# Mutating a nanobody against the ribosomal silencing factor RsfS

The target is bacterial RsfS: MKNVKNTLNSKHMLSTISNLLSEHHAINITTIDVKQTTSFTDFMLICEGTSQRHIEALVDELIKSPLITVRNKSQNKCKDDLWMVVDCLDVVVHIMHKDARHHYQLEKLWEPI

The starting nanobody is: QVQLQESGGGLVQPGGSLRLSCAASGFPSPLYAMGWFRQAPGKEREFVAASESLFGRTNYADSVKGRFTISTDNAKNTVYLQMNSLNSGDTAVYYCAAGPYWKVRSLDAESYKYWGQGTQVTVSS

Co-folded model of the target and the binder:
Amino acid sequence: MKNVKNTLNSKHMLSTISNLLSEHHAINITTIDVKQTTSFTDFMLICEGTSQRHIEALVDELIKSPLITVRNKSQNKCKDDLWMVVDCLDVVVHIMHKDARHHYQLEKLWEPI
Amino acid sequence: QVQLQESGGGLVQPGGSLRLSCAASGFPSPLYAMGWFRQAPGKEREFVAASESLFGRTNYADSVKGRFTISTDNAKNTVYLQMNSLNSGDTAVYYCAAGPYWKVRSLDAESYKYWGQGTQVTVSS
């Protein structure tokens, strides 16, 4: 009960981010709840852009939205132009080309045995 | 298959320094937390330090803050533990471990899925 407002706030942020990405044609939006006392974020959101330009546009939309808090508004790359990460505090957003997403399989890497 | 290989353990005098290395191979992704746990005889395995590859967040056990420094070489998938001002309480087998990047602040061994075989550090005169 004590963290009901915090949980609601991060779910609202997740929904806001998801809607924005969908409106700008991000593909295959998947969210993973990683909320634990010891986790530094609540959700990992993974989606696809169709090209480097599309991925960059999705990042820009997240950064410029007045509804989304983004830490270190500078553009970040984890591997190359096919995979960008945006730190939205309670939501970490991974925007990947389909080839990078299939290669790295982030959502399956840490699945429980 | 994921493998973690520790190196750099040994015998050192009190007040001395030692640098541990852990090389990772077989990860399908560059995104993980890597760190160190240690286990002294008759004690439970305890967290020492960890670093995560996405944002560079680090975490240290209180007992080693200011004395130990974790660092990484992401091109080599290697994590280092620089251990300074060593004392007898640091004698243990040191294990490299890897887990999800969002768990870097966890002190719990169960947050880490992959483990090395361990390297002995002995602090004695």
């Amino acid at each position: 009960m004590k963290n009901v407002k915090n949980t609601l706030n991060s779910k609202h942020m997740l929904s806001t981010i998801s809607n924005l990405l969908s409106e700008h044609h991000a593909i295959n939006i998947t969210t993973i709840d990683v909320k634990q006392t010891t986790s530094f974020t609540d959700f990992m959101l993974i989606c696809e852009g169709t090209s480097q330009r599309h991925i960059e546009a999705l990042v820009d939309e997240l950064i410029k939205s007045p509804l989304i808090t983004v830490r270190n508004k500078s553009q970040n790359k984890c591997k190359d132009d096919l995979w960008m990460v945006v730190d939205c505090l309670d939501v970490v957003v991974h925007i990947m080309h389909k080839d990078a997403r299939h290669h790295y399989q982030l959502e399956k890497l840490w699945e429980p045995i | 298959q994921v493998q973690l290989q520790e190196s750099g353990g040994g015998l050192v005098q009190p007040g001395g320094s030692l640098r541990l290395s852990c090389a990772a191979s077989g990860f399908p992704s560059p995104l993980y937390a890597m760190g160190w746990f240690r286990q002294a005889p008759g004690k439970e395995r305890e967290f020492v330090a960890a670093s995560e590859s996405l944002f560079g967040r680090t975490n240290y056990a209180d007992s080693v803050k200011g004395r130990f420094t974790i660092s990484t070489d992401n091109a080599k998938n290697t994590v280092y533990l620089q251990m300074n001002s060593l004392n007898s309480g640091d004698t243990a087998v040191y294990y490299c471990a890897a887990g999800p990047y969002w768990k870097v602040r966890s002190l719990d061994a169960e947050s880490y899925k992959y483990w090395g075989q361990g390297t002995q550090v002995t602090v004695s005169s």

The site on RsfS includes a loop carrying Thr38 and Phe40, strands bearing Met44, Trp83, Val85, Asp87, Val92 and His94, and the helical residues Tyr104, Leu106 and Leu109. All three nanobody binding loops, CDR1 to CDR3, reach it. Numbering is sequential along each chain, and every mutation is in the nanobody.

Structures and outcomes are computed rather than measured, with each effect found by comparing how a model rates the predicted interfaces. Each trial modifies the best design so far, called the working design, and is judged against it.

## Trial 1: Ser29Tyr

Ser29Tyr is predicted to impair binding severely and is dropped. In CDR1, Ser29 only grazes target Trp83, Tyr104, Leu106 and Leu109. With tyrosine the model cannot place the nanobody reliably, perhaps because the ring lacks room.

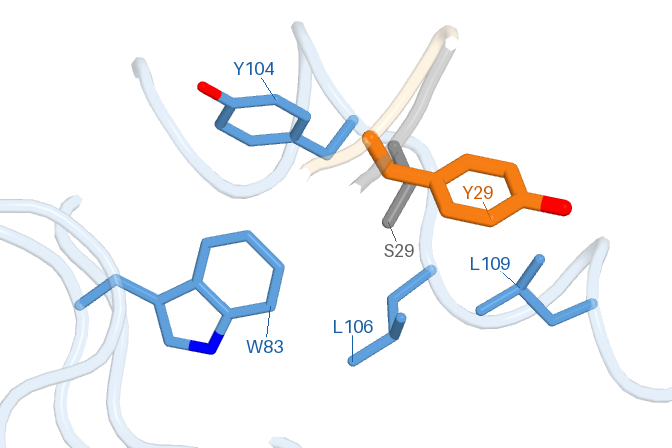
Ser29Tyr is shown with the old side chain in gray, the new in orange, and target Trp83, Tyr104, Leu106 and Leu109 in blue. Only one of the repeated predictions is pictured each time, with dashes for its possible hydrogen bonds; the description keeps to bonds found in a majority of the models.

## Trial 2: Pro28Leu and Arg57His

With Pro28Leu and Arg57His, predicted binding is much weaker, so neither is kept. Pro28 rests on target Leu109, while Arg57 in CDR2 lies against target Phe40 and forms a salt bridge with Asp87. A mostly neutral histidine would probably forfeit that bridge, but the variant's placement is uncertain and either mutation could be responsible.

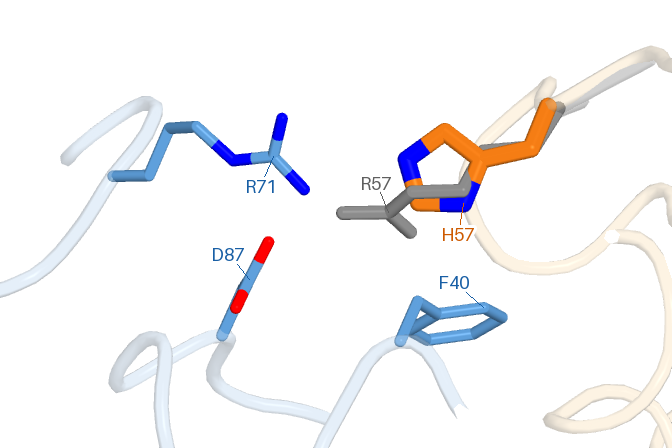
Arg57His is overlaid on the earlier pose beside target Phe40, Arg71 and Asp87.

## Trial 3: Leu31Met and Arg57Phe

Leu31Met with Arg57Phe scores far below the working design, which stands. Leu31 in CDR1 nestles against target Cys78, Trp83 and Leu106. Methionine is more flexible, and phenylalanine cannot replace arginine's salt bridge. Either might matter, as no dependable complex emerges.

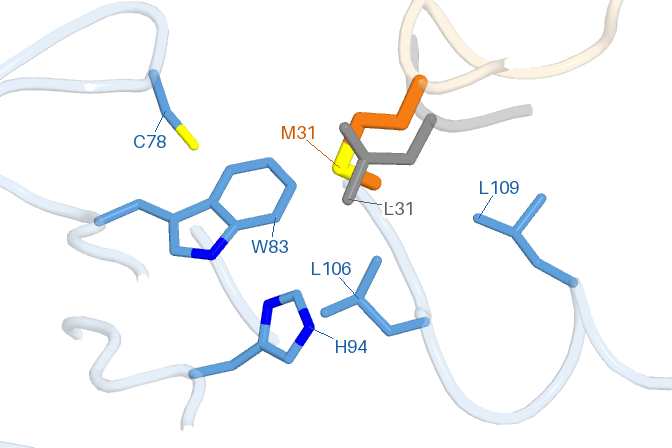
Leu31Met appears with target Cys78, Trp83 and Leu106.

## Trial 4: Phe55Trp

Phe55Trp makes the nanobody far less likely to bind, by the model, and is discarded. Phe55 in CDR2 sits against target Phe40, Val85, Asp87 and Val92. The variant finds no clear binding position, suggesting that tryptophan is too bulky here.

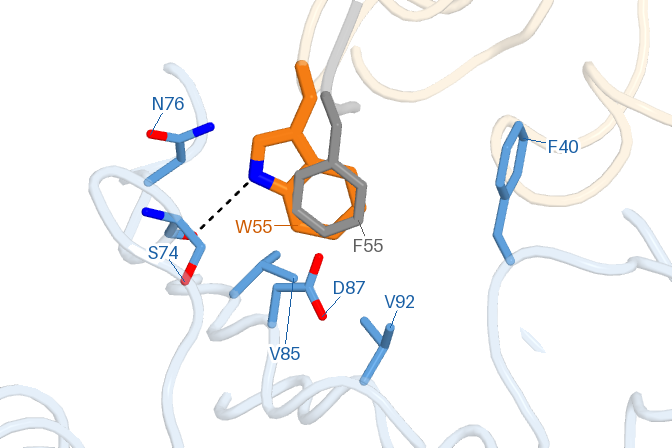
Phe55Trp is drawn among target Phe40, Val85, Asp87 and Val92.

## Trial 5: Phe55Leu and Ser106Val

Together, Phe55Leu and Ser106Val are predicted to improve binding, and both enter the working design. Leu55 keeps contact with target Asp87 and Val92, leaves Phe40 and Val85, and hydrogen-bonds through its backbone to Arg71. In CDR3, Ser106 touched target Thr38, whereas Val106 meets Ser39 and Phe40, its backbone bonding to Ser39.

The whole nanobody shifts. Its Ala33 reaches target Phe40, and its Arg57 bonds to the target backbone at Phe40 and Leu89, while some contacts with target Leu109 and Trp110 disappear. A closer fit around the Phe40 loop may explain the gain, which cannot be assigned to either mutation alone.

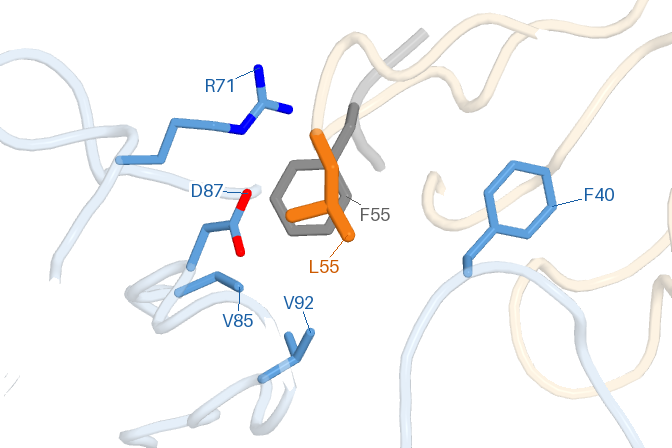
Phe55Leu is shown near target Phe40, Arg71, Asp87 and Val92.

## Trial 6: Pro30Phe and Trp102Gly

Predicted binding is weaker with Pro30Phe and Trp102Gly, and the pair is set aside. Phe30 retains proline's contact with target Trp83 and adds Lys79 and Tyr104. Gly102 in CDR3 keeps a backbone hydrogen bond to target Thr37 but loses tryptophan's packing against Met44, Leu106, Leu109 and Trp110. Uncovering that hydrophobic patch plausibly outweighs any gain.

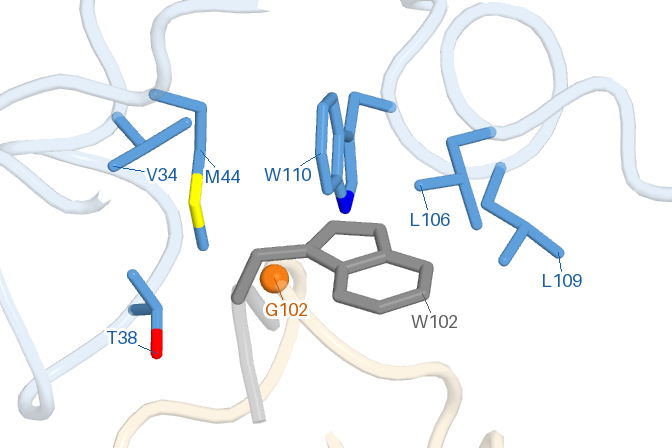
Trp102Gly appears with target Met44, Leu106, Leu109 and Trp110.

## Trial 7: Leu31Pro and Trp102Gly

Leu31Pro with Trp102Gly is predicted to diminish binding greatly, so neither stays. The tryptophan's packing is lost again. Where Leu31 lay against target Cys78 and Trp83, proline only brushes Trp83 and Leu106. Nanobody Pro30 and Tyr101 also lose packing against target Trp83 and His94, respectively, suggesting a wider disturbance.

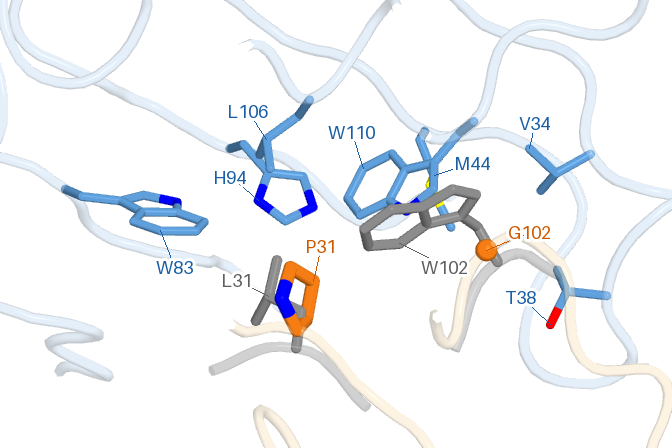
Trp102Gly and Leu31Pro are drawn with target Met44, Trp83, Leu106 and Trp110.

## Trial 8: Ser29Phe and Tyr101Val

The combination of Ser29Phe and Tyr101Val scores far below the working design and is dropped. Ser29 skims target Tyr104, while Tyr101 in CDR3 lies against target Phe40, Met44 and His94, hydrogen-bonding to the histidine. The new complex is unresolved; crowding at position 29 and lost reach at 101 are both possible causes.

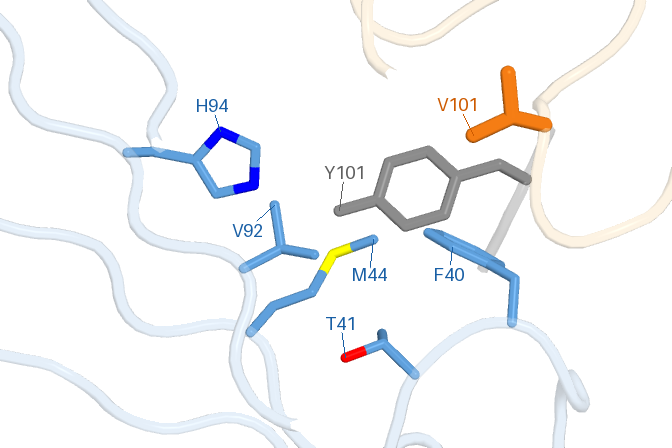
Tyr101Val is shown beside target Phe40, Met44 and His94.

## Trial 9: Val104Ser

Val104Ser leaves predicted binding much weaker, so valine stays. This CDR3 residue hydrogen-bonds through its backbone to target Thr37, Thr38 and Ser39, and its side chain leans on Phe40. Serine could make the same backbone bonds, yet no reliable pose results, which suggests that the nonpolar side chain matters.

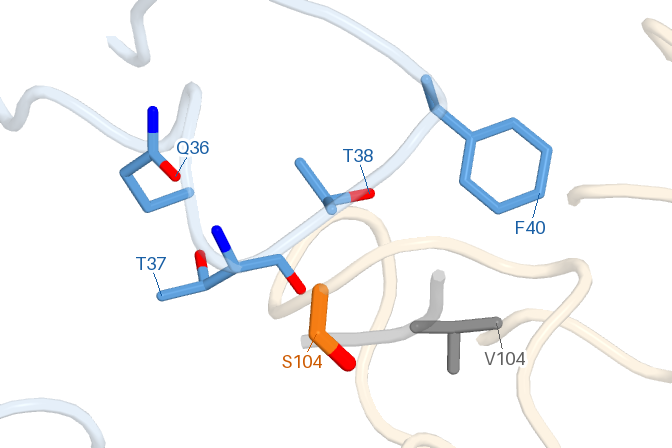
Val104Ser is superimposed on the earlier pose near target Thr37, Thr38 and Phe40.

## Trial 10: Glu52Ser and Arg105Thr

By the model, a nanobody with Glu52Ser and Arg105Thr is much less likely to bind, and neither is retained. Glu52 in CDR2 touches target Phe40. Arg105 in CDR3 runs along target Thr37 and Thr38 and bonds to the Gln36 backbone. Shorter side chains may loosen the hold on this loop, though the variant's geometry is too uncertain to tell.

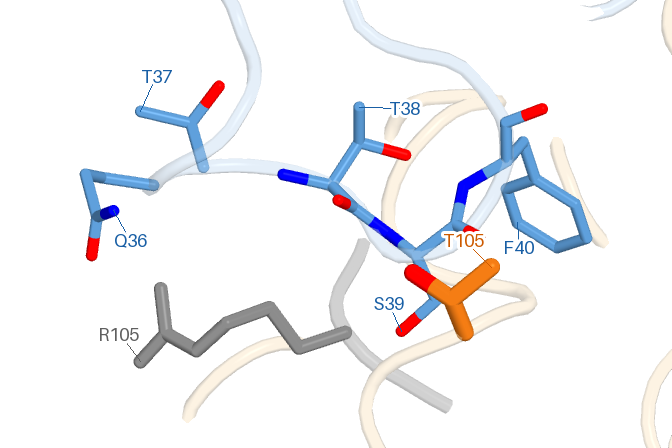
Arg105Thr is laid onto the earlier pose beside target Gln36, Thr37 and Thr38.

## Trial 11: Leu54Phe and Lys103Arg

Leu54Phe and Lys103Arg are jointly predicted to boost binding and are carried forward. Phe54 in CDR2 keeps leucine's contacts with target Cys78 and Val85 and extends to Asn76 and Lys77. Arg103 in CDR3 trades lysine's contact with target Trp110 for one with Ile113 and a hydrogen bond to the Glu111 backbone. The broader ring, the new bond or both may contribute.

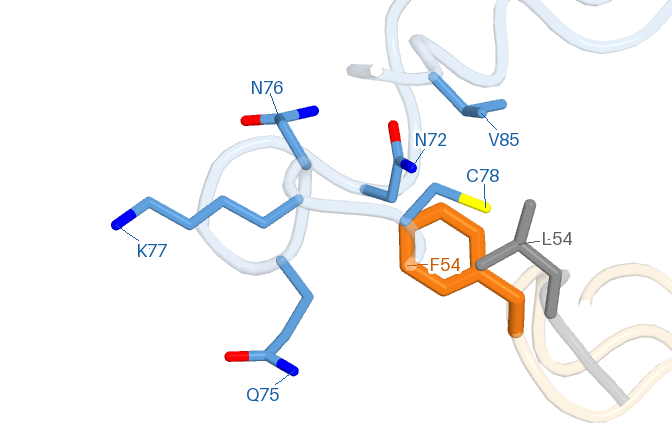
Leu54Phe appears with target Asn76, Lys77, Cys78 and Val85.

## Trial 12: Tyr101Phe

Tyr101Phe scores below the working design, so tyrosine remains. Phenylalanine preserves the contacts with target Thr38 and Phe40 but loses the hydrogen bond to His94 and the packing against Met44, Val92 and His94. Since only a hydroxyl is removed, its bond probably helps seat the ring.

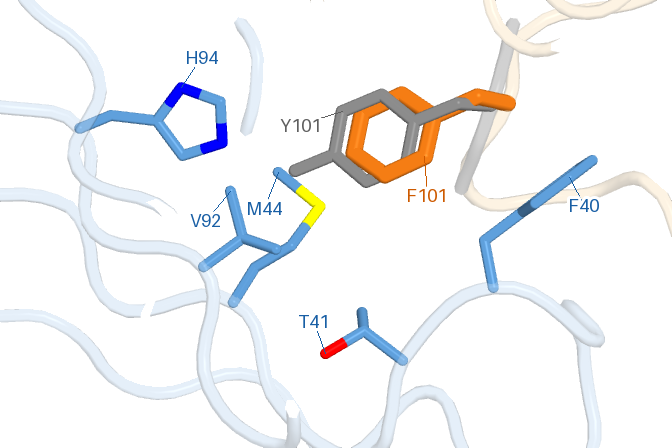
Tyr101Phe is drawn with target Phe40, Met44, Val92 and His94.

## Trial 13: Val104Ile

Val104Ile leaves predicted binding essentially unchanged and is not adopted. Isoleucine reproduces valine's backbone bonds to the target loop and its contact with Phe40. Taken with the serine result, this suggests a preference for a branched nonpolar side chain, with room for an extra carbon.

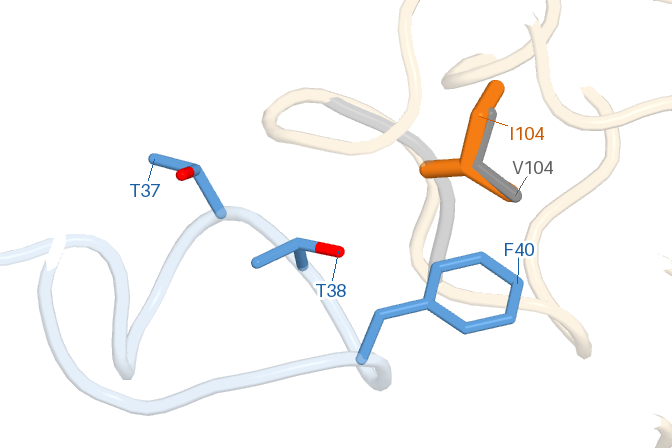
Val104Ile is shown beside target Thr37, Thr38 and Phe40.

## Trial 14: Lys113Glu

Lys113Glu makes predicted binding stronger and joins the working design. Neither residue at this CDR3 position touches the target consistently. Elsewhere, nanobody Arg57 loses packing against target Leu89, and nanobody Arg105 loses its bond to target Gln36. These contacts do not explain the gain.

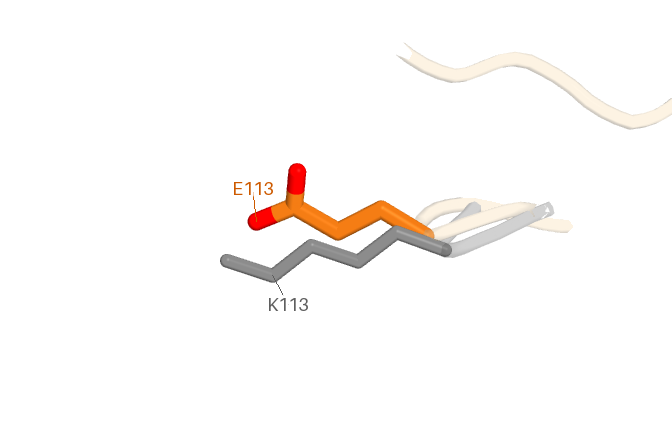
Lys113Glu is shown with no target residue near enough to draw.

## Trial 15: Leu31Ile

Leu31Ile is predicted to impair binding sharply, and leucine is retained. Isoleucine keeps the contact with target Cys78 and adds Trp83, while nanobody Arg57 regains packing against target Leu89. The contacts leave the loss unexplained, although branching nearer the backbone might strain CDR1.

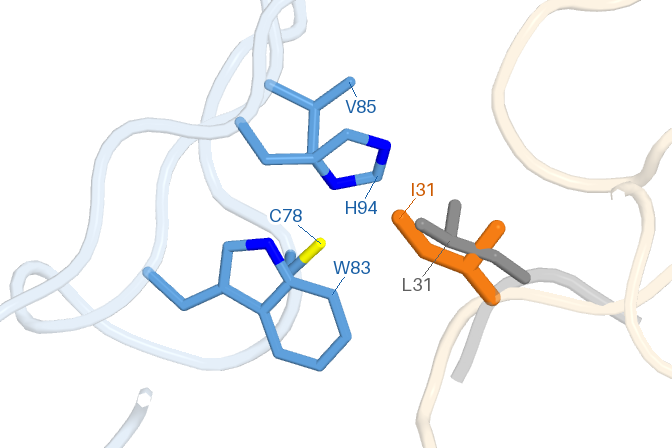
Leu31Ile appears with target Cys78, Trp83, Val85 and His94.

## Trial 16: Pro30Glu

Pro30Glu scores far below the working design and is discarded. Proline fits against target Cys78, Trp83 and Tyr104, whereas glutamate only grazes Lys77 and Cys78. Nanobody Leu31 gains target Trp83, but nanobody Ser29 loses target Tyr104. A flexible, charged residue probably suits this aromatic surface poorly.

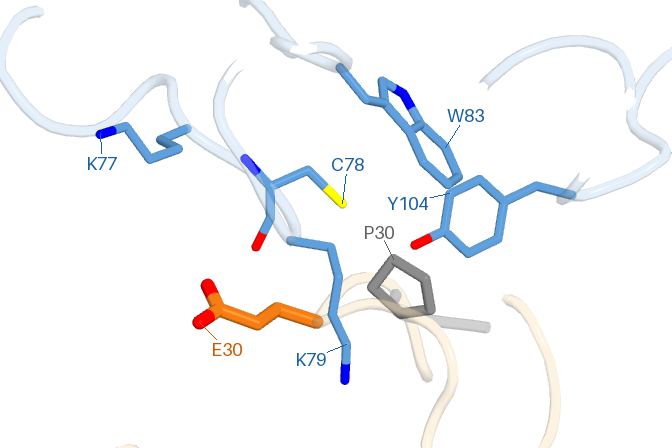
Pro30Glu is drawn near target Lys77, Cys78, Trp83 and Tyr104.

## Trial 17: Arg57Asp and Tyr101Asn

With Arg57Asp and Tyr101Asn, predicted binding is far weaker, and the working design stands. Aspartate puts a negative charge where arginine paired with target Asp87, and asparagine lacks the ring that met target Phe40, Met44, Val92 and His94. Either could explain why the model settles on no trustworthy arrangement.

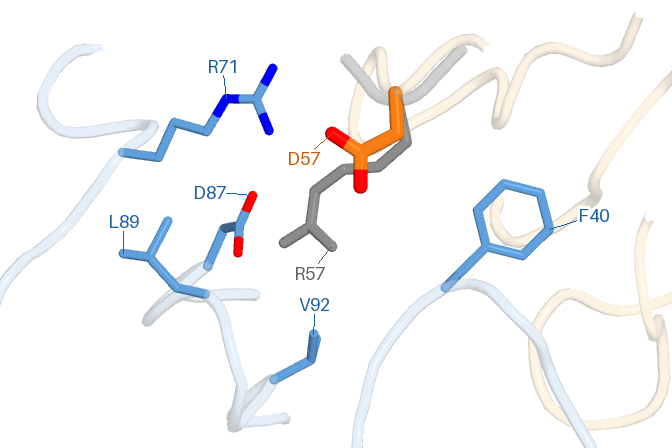
Arg57Asp is overlaid on the earlier pose with target Phe40, Arg71, Asp87 and Leu89.

## The final design

The best design carries Leu54Phe, Phe55Leu, Lys103Arg, Ser106Val and Lys113Glu. Its predicted binding is far stronger than the starting nanobody's, and its interface is modelled with confidence.

Its sequence is: QVQLQESGGGLVQPGGSLRLSCAASGFPSPLYAMGWFRQAPGKEREFVAASESFLGRTNYADSVKGRFTISTDNAKNTVYLQMNSLNSGDTAVYYCAAGPYWRVRVLDAESYEYWGQGTQVTVSS

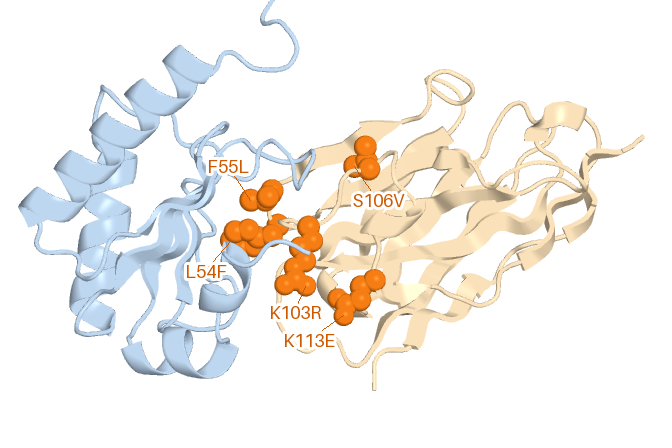
The final complex shows RsfS in pale blue and the nanobody in pale orange, with mutated side chains as orange spheres.

## What RsfS wants from a binder

The predictions favor a binder that surrounds target Phe40 and hydrogen-bonds to the adjoining loop through its CDR3 backbone. In CDR3, they favor tyrosine at 101 to reach target His94, valine or isoleucine at 104, and probably tryptophan at 102 to cover target Met44, Leu106 and Leu109.

In CDR2, the preferred set is Phe54 against the target's Cys78 loop, Leu55 against its strands and Arg57 paired with its Asp87. Evidence for these, as for nanobody Arg103 and Val106, comes only from paired mutations. In CDR1, the predictions favor a small residue at 29, proline at 30 and leucine at 31. Glutamate is preferred at nanobody position 113, without an evident structural reason.

The model disfavors added bulk at nanobody positions 29 and 55, polar replacements at 30 and 104, and even the conservative swap to isoleucine at 31.